A nanobody against a bacterial nuclear transport factor 2 family protein

This site on a bacterial nuclear transport factor 2 family protein poses a problem of grip. Its strands and loops mix hydrophobic side chains with small residues and exposed backbone, so a binder has to combine packing with well-placed hydrogen bonds. All structures and binding changes here are computed, not measured.

Target sequence: MEADDLAAVTALVHSYAELLDGGDLDGVTQLFARAVWRSGGHELRTQEQVRRSYAGVVLYDGVPRTKHVITNVTVEVATDRATAAARSYFTVLQALPDLPLQPIIAGRYHDRFARDAGGWYFSEREIIVDLTGDLSRHYPAGAG

Starting nanobody: EVQLVESGGGLVQAGGSLRLSCVASGIDIYQHFIAWYRQPPGNERDWVATIFVGSIRYADSVKGRFTVSRDNAKNTLYLQMNSLEPEDTATYYCWDRFADIWGQGTLVTVSS

Computed backbone of the complex, before any changes:
Amino acid sequence: MEADDLAAVTALVHSYAELLDGGDLDGVTQLFARAVWRSGGHELRTQEQVRRSYAGVVLYDGVPRTKHVITNVTVEVATDRATAAARSYFTVLQALPDLPLQPIIAGRYHDRFARDAGGWYFSEREIIVDLTGDLSRHYPAGAG
Amino acid sequence: EVQLVESGGGLVQAGGSLRLSCVASGIDIYQHFIAWYRQPPGNERDWVATIFVGSIRYADSVKGRFTVSRDNAKNTLYLQMNSLEPEDTATYYCWDRFADIWGQGTLVTVSS
Repeated sequence: MEADDLAAVTALVHSYAELLDGGDLDGVTQLFARAVWRSGGHELRTQEQVRRSYAGVVLYDGVPRTKHVITNVTVEVATDRATAAARSYFTVLQALPDLPLQPIIAGRYHDRFARDAGGWYFSEREIIVDLTGDLSRHYPAGAG
Repeated sequence: EVQLVESGGGLVQAGGSLRLSCVASGIDIYQHFIAWYRQPPGNERDWVATIFVGSIRYADSVKGRFTVSRDNAKNTLYLQMNSLEPEDTATYYCWDRFADIWGQGTLVTVSS
């Protein structure tokens, strides 16, 4: 049913937030194993490239201490039920013992999906960053 | 293909100023996490500053003396270096964290 397809694709969009906020970076890499990941004209096409990108996320006792809040989700499933697209907003909150709860980054995901016998999977993710706060405790460049 | 090309290095006296450029191609520099690093002679690369969208961060050693700015129309990142000290002598690199690409570097020499 088309409703089952919409639910499955929506669940994939949300599963990213749960995997990442849970500190399951291997799970994030696997989620995009068959996808092209895009930002600002640059593409990551291999699982190793994606893994390297997410290896930069800071973990505190195994978790990033973030909440990815996914909103404004729209999903369109193609008439042949072989592909789908989603758009969503993201807002990432972070708090640490010495950092009050605050938004650190916000933007949009433009996602594409494909379907096989095993179900739906990401075929593309484009990240468009609109707003930034203090990312230094989550995805730093400077401590290295 | 992503490329970063630094320029603007040279010899300058202590107390002087210099402006470095990092020209990007193959990407939208506004959407990328770009950092300035420097490598003093015989030493490891040290982080200098980072810019990503609207966020700019500086290493403590350069805060107040160095300023990062960006010209999106030219896809170019700048590092304005003021009140230069001999300890600022280094090859300066820009780095795109998402693409994991470094520029070739530009040498800055600060004479005492």

Numbering is sequential along each chain, not by antibody convention. Initially the binder's CDR1 lies against target Ser39 to His42, CDR2 against target Val129 to Leu135, and CDR3 near target Tyr139 and His42. Each mutant is built on the running best.

The first mutant takes CDR3 arginine 97 to tryptophan. The arginine packs against and hydrogen bonds to target Tyr139, also bonding to the backbone of target Gly56 and Pro140. Binding-wise, the variant is predicted to be improved, and it becomes the running best. Trp97 keeps the tyrosine interactions, adds packing on target Arg52, Gly56 and Ala141, and bonds to that arginine through its own backbone. The broad ring probably helps by bridging the target's helix and loop.

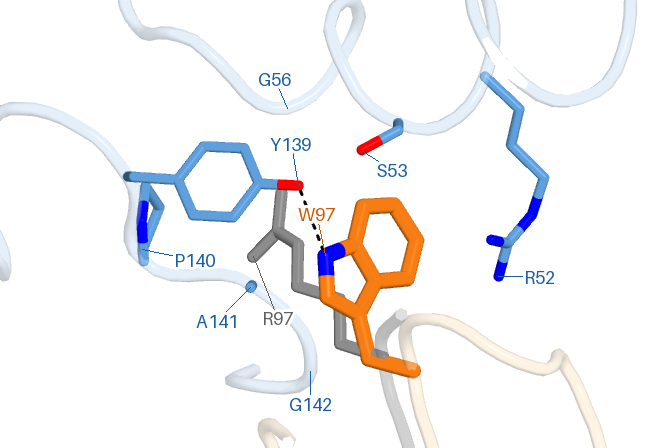
Arginine 97 (gray) to tryptophan (orange), with target residues including Arg52, Gly56 and Tyr139 in blue. The close-ups each come from a single predicted structure, whose polar contacts are dashed; the text goes by what most predictions agree on, which may be fewer bonds.

In CDR2, phenylalanine 52 goes to isoleucine. The ring rests on target Ile105, Val129, Thr132 and Leu135. What this does to predicted binding is weaken it sharply. No reliable pose emerges, which suggests that hydrophobic character alone is not enough here.

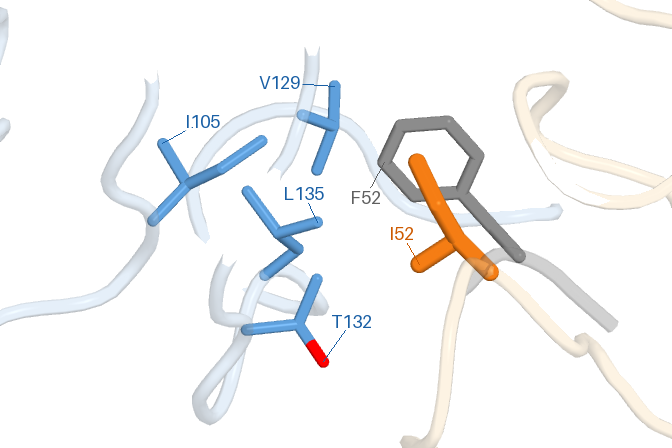
Phenylalanine 52 to isoleucine, with target Ile105, Val129, Thr132 and Leu135.

Next come CDR1 phenylalanine 33 to valine and CDR2 glycine 54 to histidine. Phe33 contacts target Leu135, Tyr139 and Ala141, while Gly54 grazes target Thr132. With both in place, modelled binding is weaker than for the running best. His54 makes a backbone hydrogen bond to the threonine, but Val33 falls short of the leucine. Lost packing may contribute, though the two effects cannot be separated.

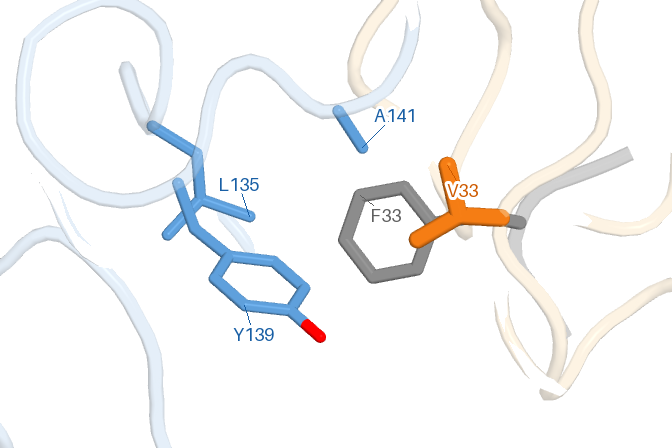
Phenylalanine 33 to valine, with target Leu135, Tyr139 and Ala141.

Phenylalanine 33 to isoleucine alters the same ring, with the same three partners, by itself. This variant's computed binding is weaker than that of the running best. Ile33 also misses target Leu135, and binder Phe52 slips off target Thr132. A beta-branched side chain may fit poorly between these neighbors.

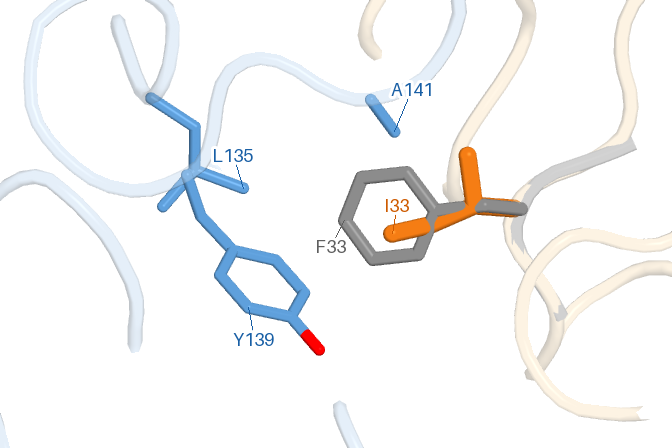
Phenylalanine 33 to isoleucine, with target Leu135, Tyr139 and Ala141.

CDR1 glycine 26 to methionine alters a residue that only brushes target Gly41. The change is predicted to be neutral for binding and is not kept. Methionine makes the same marginal contact, so its added bulk apparently finds nothing to grip.

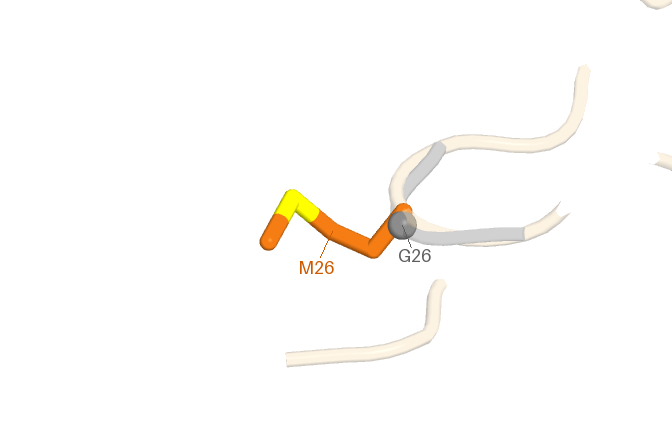
Glycine 26 to methionine, with no target residue near enough to draw.

CDR1 aspartate 28 to serine replaces a residue that packs on target Gly40 and shares a backbone hydrogen bond with it. The substitution is strongly unfavorable for predicted binding, and the mutant has no dependable pose. Serine could make the same backbone bond, so the contacts do not explain the loss. Perhaps aspartate helps shape the loop.

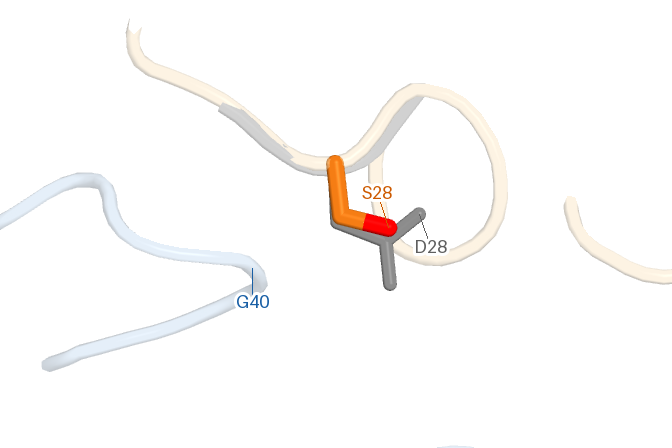
Aspartate 28 to serine beside target Gly40, with the mutant laid onto the earlier design's pose.

A CDR2 mutant combines glycine 54 to asparagine, serine 55 to arginine and arginine 57 to threonine. Gly54 and Ser55 lightly touch target Thr132, the serine also grazes target Gly133, and Arg57 lies on target Ser136. Binding-wise, the mutant is predicted to be badly impaired. Its placement is uncertain, and no single substitution can be blamed.

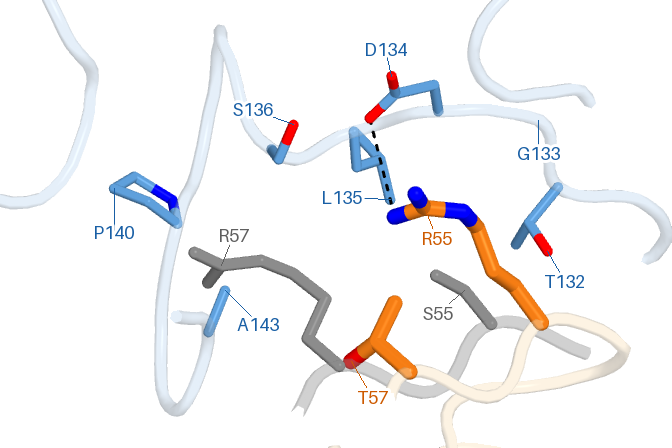
Serine 55 to arginine and arginine 57 to threonine, with target residues including Thr132 to Ser136.

Binder tryptophan 97 to tyrosine shrinks the ring that spans target Arg52, Gly56, Tyr139 and Ala141. The expected effect on binding is to strengthen it, and Tyr97 is carried forward. It gives up the helix contacts and the hydrogen bonds, packing instead on target Tyr139, Ala141 and Gly142. It may sit more comfortably against this loop, though the contacts do not clearly account for the gain.

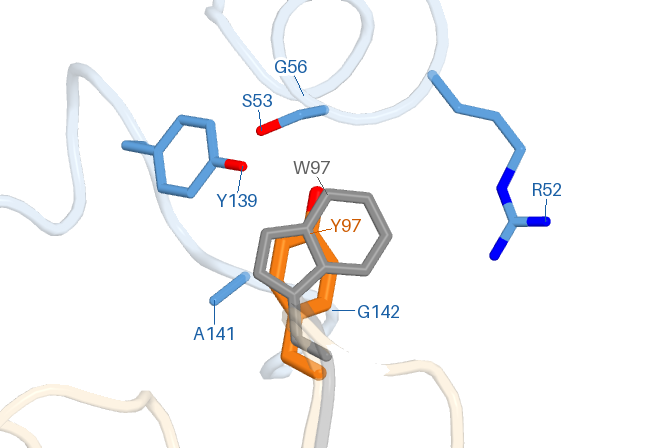
Tryptophan 97 to tyrosine, with target residues including Arg52, Tyr139, Ala141 and Gly142.

Binder phenylalanine 52 to leucine again replaces the ring on target Ile105, Val129, Thr132 and Leu135. With leucine in place, predicted binding is far weaker than for the running best. Only the threonine contact survives, and binder Gln31 loses its packing on target Ile128 and Val129. In this setting, leucine seems unable to cover the hydrophobic patch.

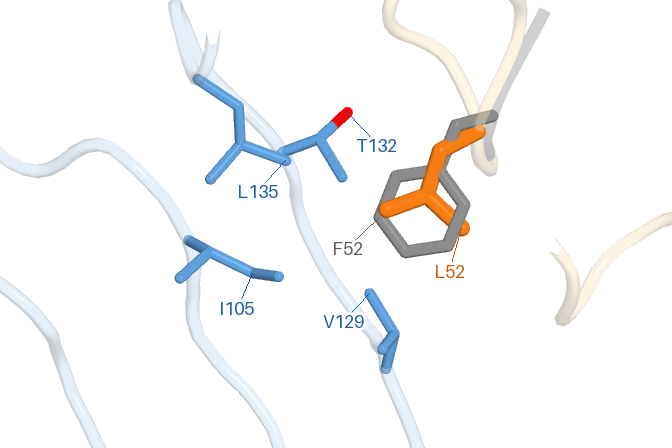
Phenylalanine 52 to leucine, with target Ile105, Val129, Thr132 and Leu135.

CDR1 isoleucine 27 to glycine removes a side chain that skims target Gly40 and His42. This variant's modelled binding is weaker than that of the running best. Gly27 hardly meets the target either, but binder Asp28 and Gln31 lose packing, and binder His32 loses its bond to the backbone of target Ser39. The isoleucine probably braces CDR1.

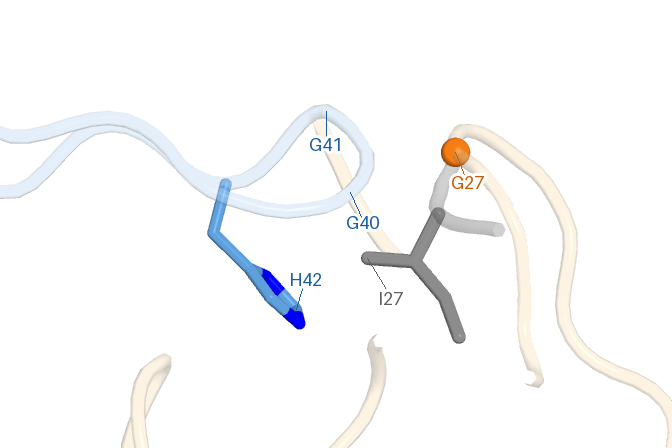
Isoleucine 27 to glycine, with target Gly40, Gly41 and His42.

CDR2 threonine 50 to lysine alters a residue in faint contact with target Ala143. The change is predicted to hurt binding severely, and no credible pose is found. A long, charged side chain may be hard to accommodate against the target's small, uncharged C-terminal residues.

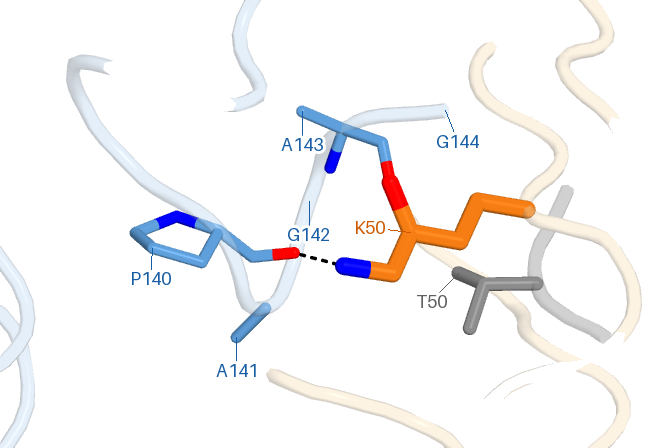
Threonine 50 to lysine, with target Pro140 to Gly144.

The next mutant pairs binder arginine 57 to tyrosine with tyrosine 97 to arginine. Arg57 touches target Ser136 and bonds to the backbone of target Pro140, while Tyr97 lies on target Tyr139, Ala141 and Gly142. The pair is favorable for predicted binding and becomes the running best. Tyr57 bonds to the backbone of target Leu135 and packs on target Ala141, and Arg97 recovers its bonds to target Tyr139 and Pro140. This mutant differs from the start only by Tyr57, so that residue accounts for the advance over the start, probably by offering the loop both a ring and a hydroxyl.

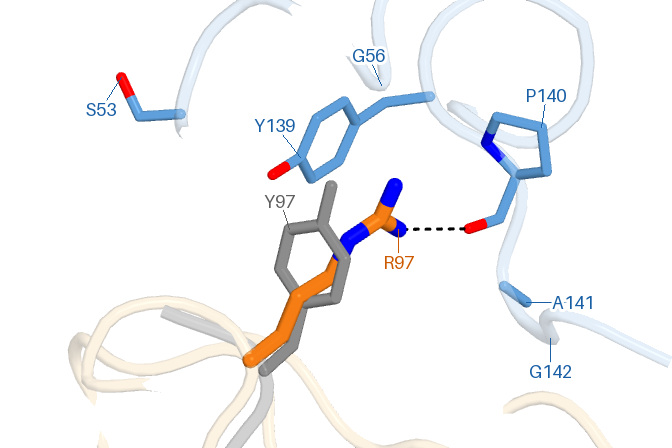
Tyrosine 97 to arginine, with target residues including Tyr139, Pro140 and Ala141.

CDR2 serine 55 to tyrosine comes with CDR3 phenylalanine 98 to tryptophan. Ser55 hydrogen bonds to target Thr132 and Gly133, and Phe98 rests on target Tyr139. Binding-wise, the variant is computed to be impaired. Tyr55 packs widely, on target Thr132, Leu135, Ser136 and Ala141, but retains only the backbone bond to the threonine. Trp98 moves to target Ser39, and binder Tyr57 loses its hydrogen bond. The extra packing may not repay the lost polar contacts.

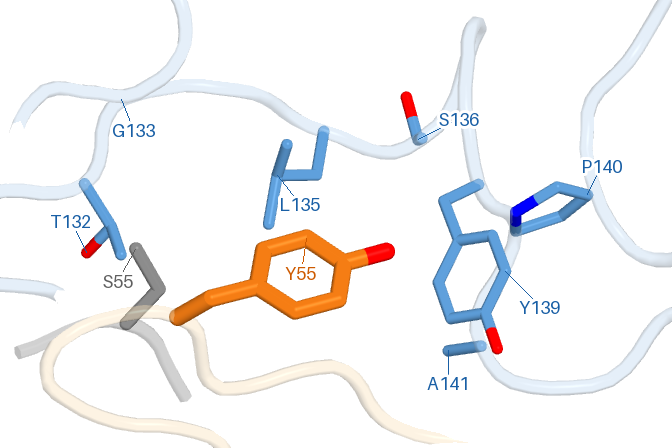
Serine 55 to tyrosine, with target residues including Thr132, Leu135, Ser136 and Ala141.

In CDR1, aspartate 28 to glutamine accompanies histidine 32 to threonine. Both old residues pack on target Gly40. Asp28 also bonds to it, while His32 bonds to the backbone of target Ser39 and Gly40 and touches target His42. What the pair does to modelled binding is weaken it. Gln28 keeps only its backbone bond and Thr32 only the histidine contact, so a looser hold on this turn is a plausible cause.

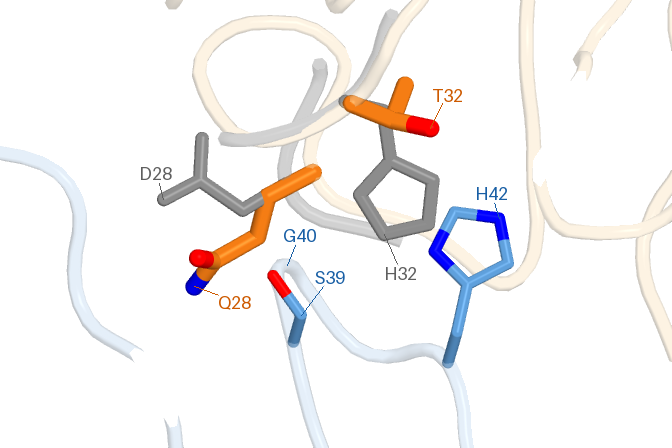
Histidine 32 to threonine and aspartate 28 to glutamine, with target Ser39, Gly40 and His42.

Binder aspartate 28 to glutamate is paired with CDR3 alanine 99 to isoleucine. The old residues contact target Gly40 and His42, respectively. With both substitutions in place, predicted binding is weaker than for the running best. Those contacts persist, but binder Arg97 loses its hydrogen bond to target Tyr139. Either larger side chain might nudge the loops out of position.

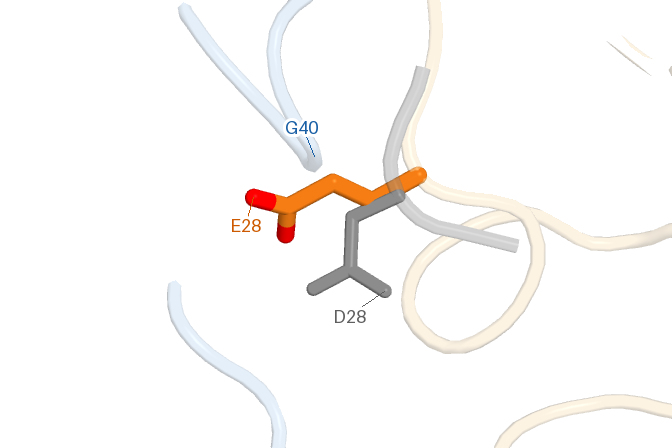
Aspartate 28 to glutamate, with target Gly40.

Binder arginine 97 to tryptophan returns, now alongside Tyr57. The arginine packs on target Tyr139 and bonds to it and to the backbone of target Pro140. This variant's expected binding is weaker than that of the running best. Trp97 covers target Ser53, Gly56, Tyr139 and Ala141 but lacks both of those bonds, and binder His32 lets go of target Gly40. The value of tryptophan here seems to depend on its surroundings.

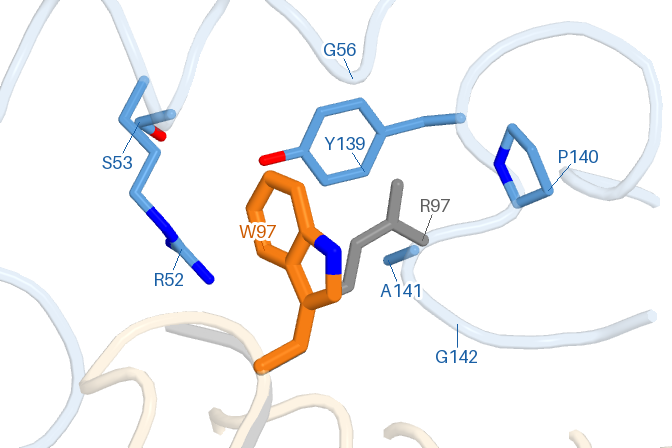
Arginine 97 to tryptophan, with target residues including Ser53, Gly56, Tyr139 and Ala141.

Another mutant combines binder phenylalanine 33 to leucine, phenylalanine 52 to leucine and arginine 97 to tryptophan. Phe33 touches target Tyr139 and Ala141, Phe52 covers target Ile105, Val129, Thr132 and Leu135, and Arg97 bonds to target Tyr139 and Pro140. The combined change is predicted to help binding and is kept. Leu33 stays on the tyrosine, and Leu52 packs on target Thr132 and Leu135, bonding to the threonine through its own backbone. Trp97 packs on target Ser53, Gly56 and Pro140 and bonds to the serine's backbone. Leu52 and Trp97 each set back a recent running best when tried alone, so the gain probably reflects joint repacking.

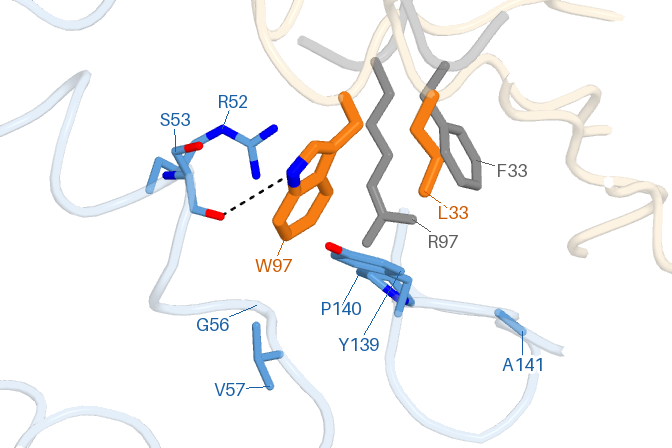
Arginine 97 to tryptophan and phenylalanine 33 to leucine, with target residues including Ser53, Gly56, Tyr139 and Pro140.

This mutant is the overall best, with a confidently modelled interface and much stronger predicted binding than the start. It differs from the start by Leu33, Leu52, Tyr57 and Trp97.

Final nanobody: EVQLVESGGGLVQAGGSLRLSCVASGIDIYQHLIAWYRQPPGNERDWVATILVGSIYYADSVKGRFTVSRDNAKNTLYLQMNSLEPEDTATYYCWDWFADIWGQGTLVTVSS

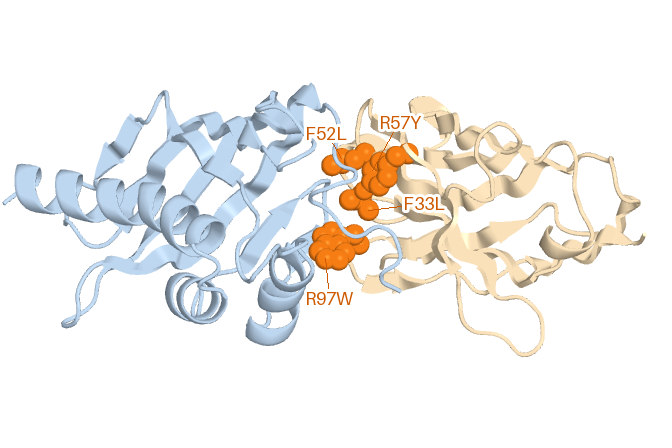
The final complex, with the target in pale blue, the binder in pale orange and the side chains that differ from the start as orange spheres.

The predictions favor a binder that holds the target's exposed backbone and packs around it. At the target's Ser39 and Gly40, that means binder Asp28 and the hydrogen-bonding His32, supported by Ile27. Along target Val129 to Ala141, it means binder Gln31, a small polar Ser55, an aromatic Tyr57 and hydrophobic side chains at 33 and 52. In the final model, binder Trp97 bridges the target's helix and Pro140, binder Phe98 packs on target Trp37 to Ser39, His42 and Leu44, and binder Asp100 forms a salt bridge with target Arg52.

The predictions argue against glycine at binder position 27, replacing Asp28, lysine at 50, and beta-branched residues at 33 or 52. They also favor choosing positions 33, 52 and 97 together, since leucine at 52 is an improvement only in company with Leu33 and Trp97 on the Tyr57 background.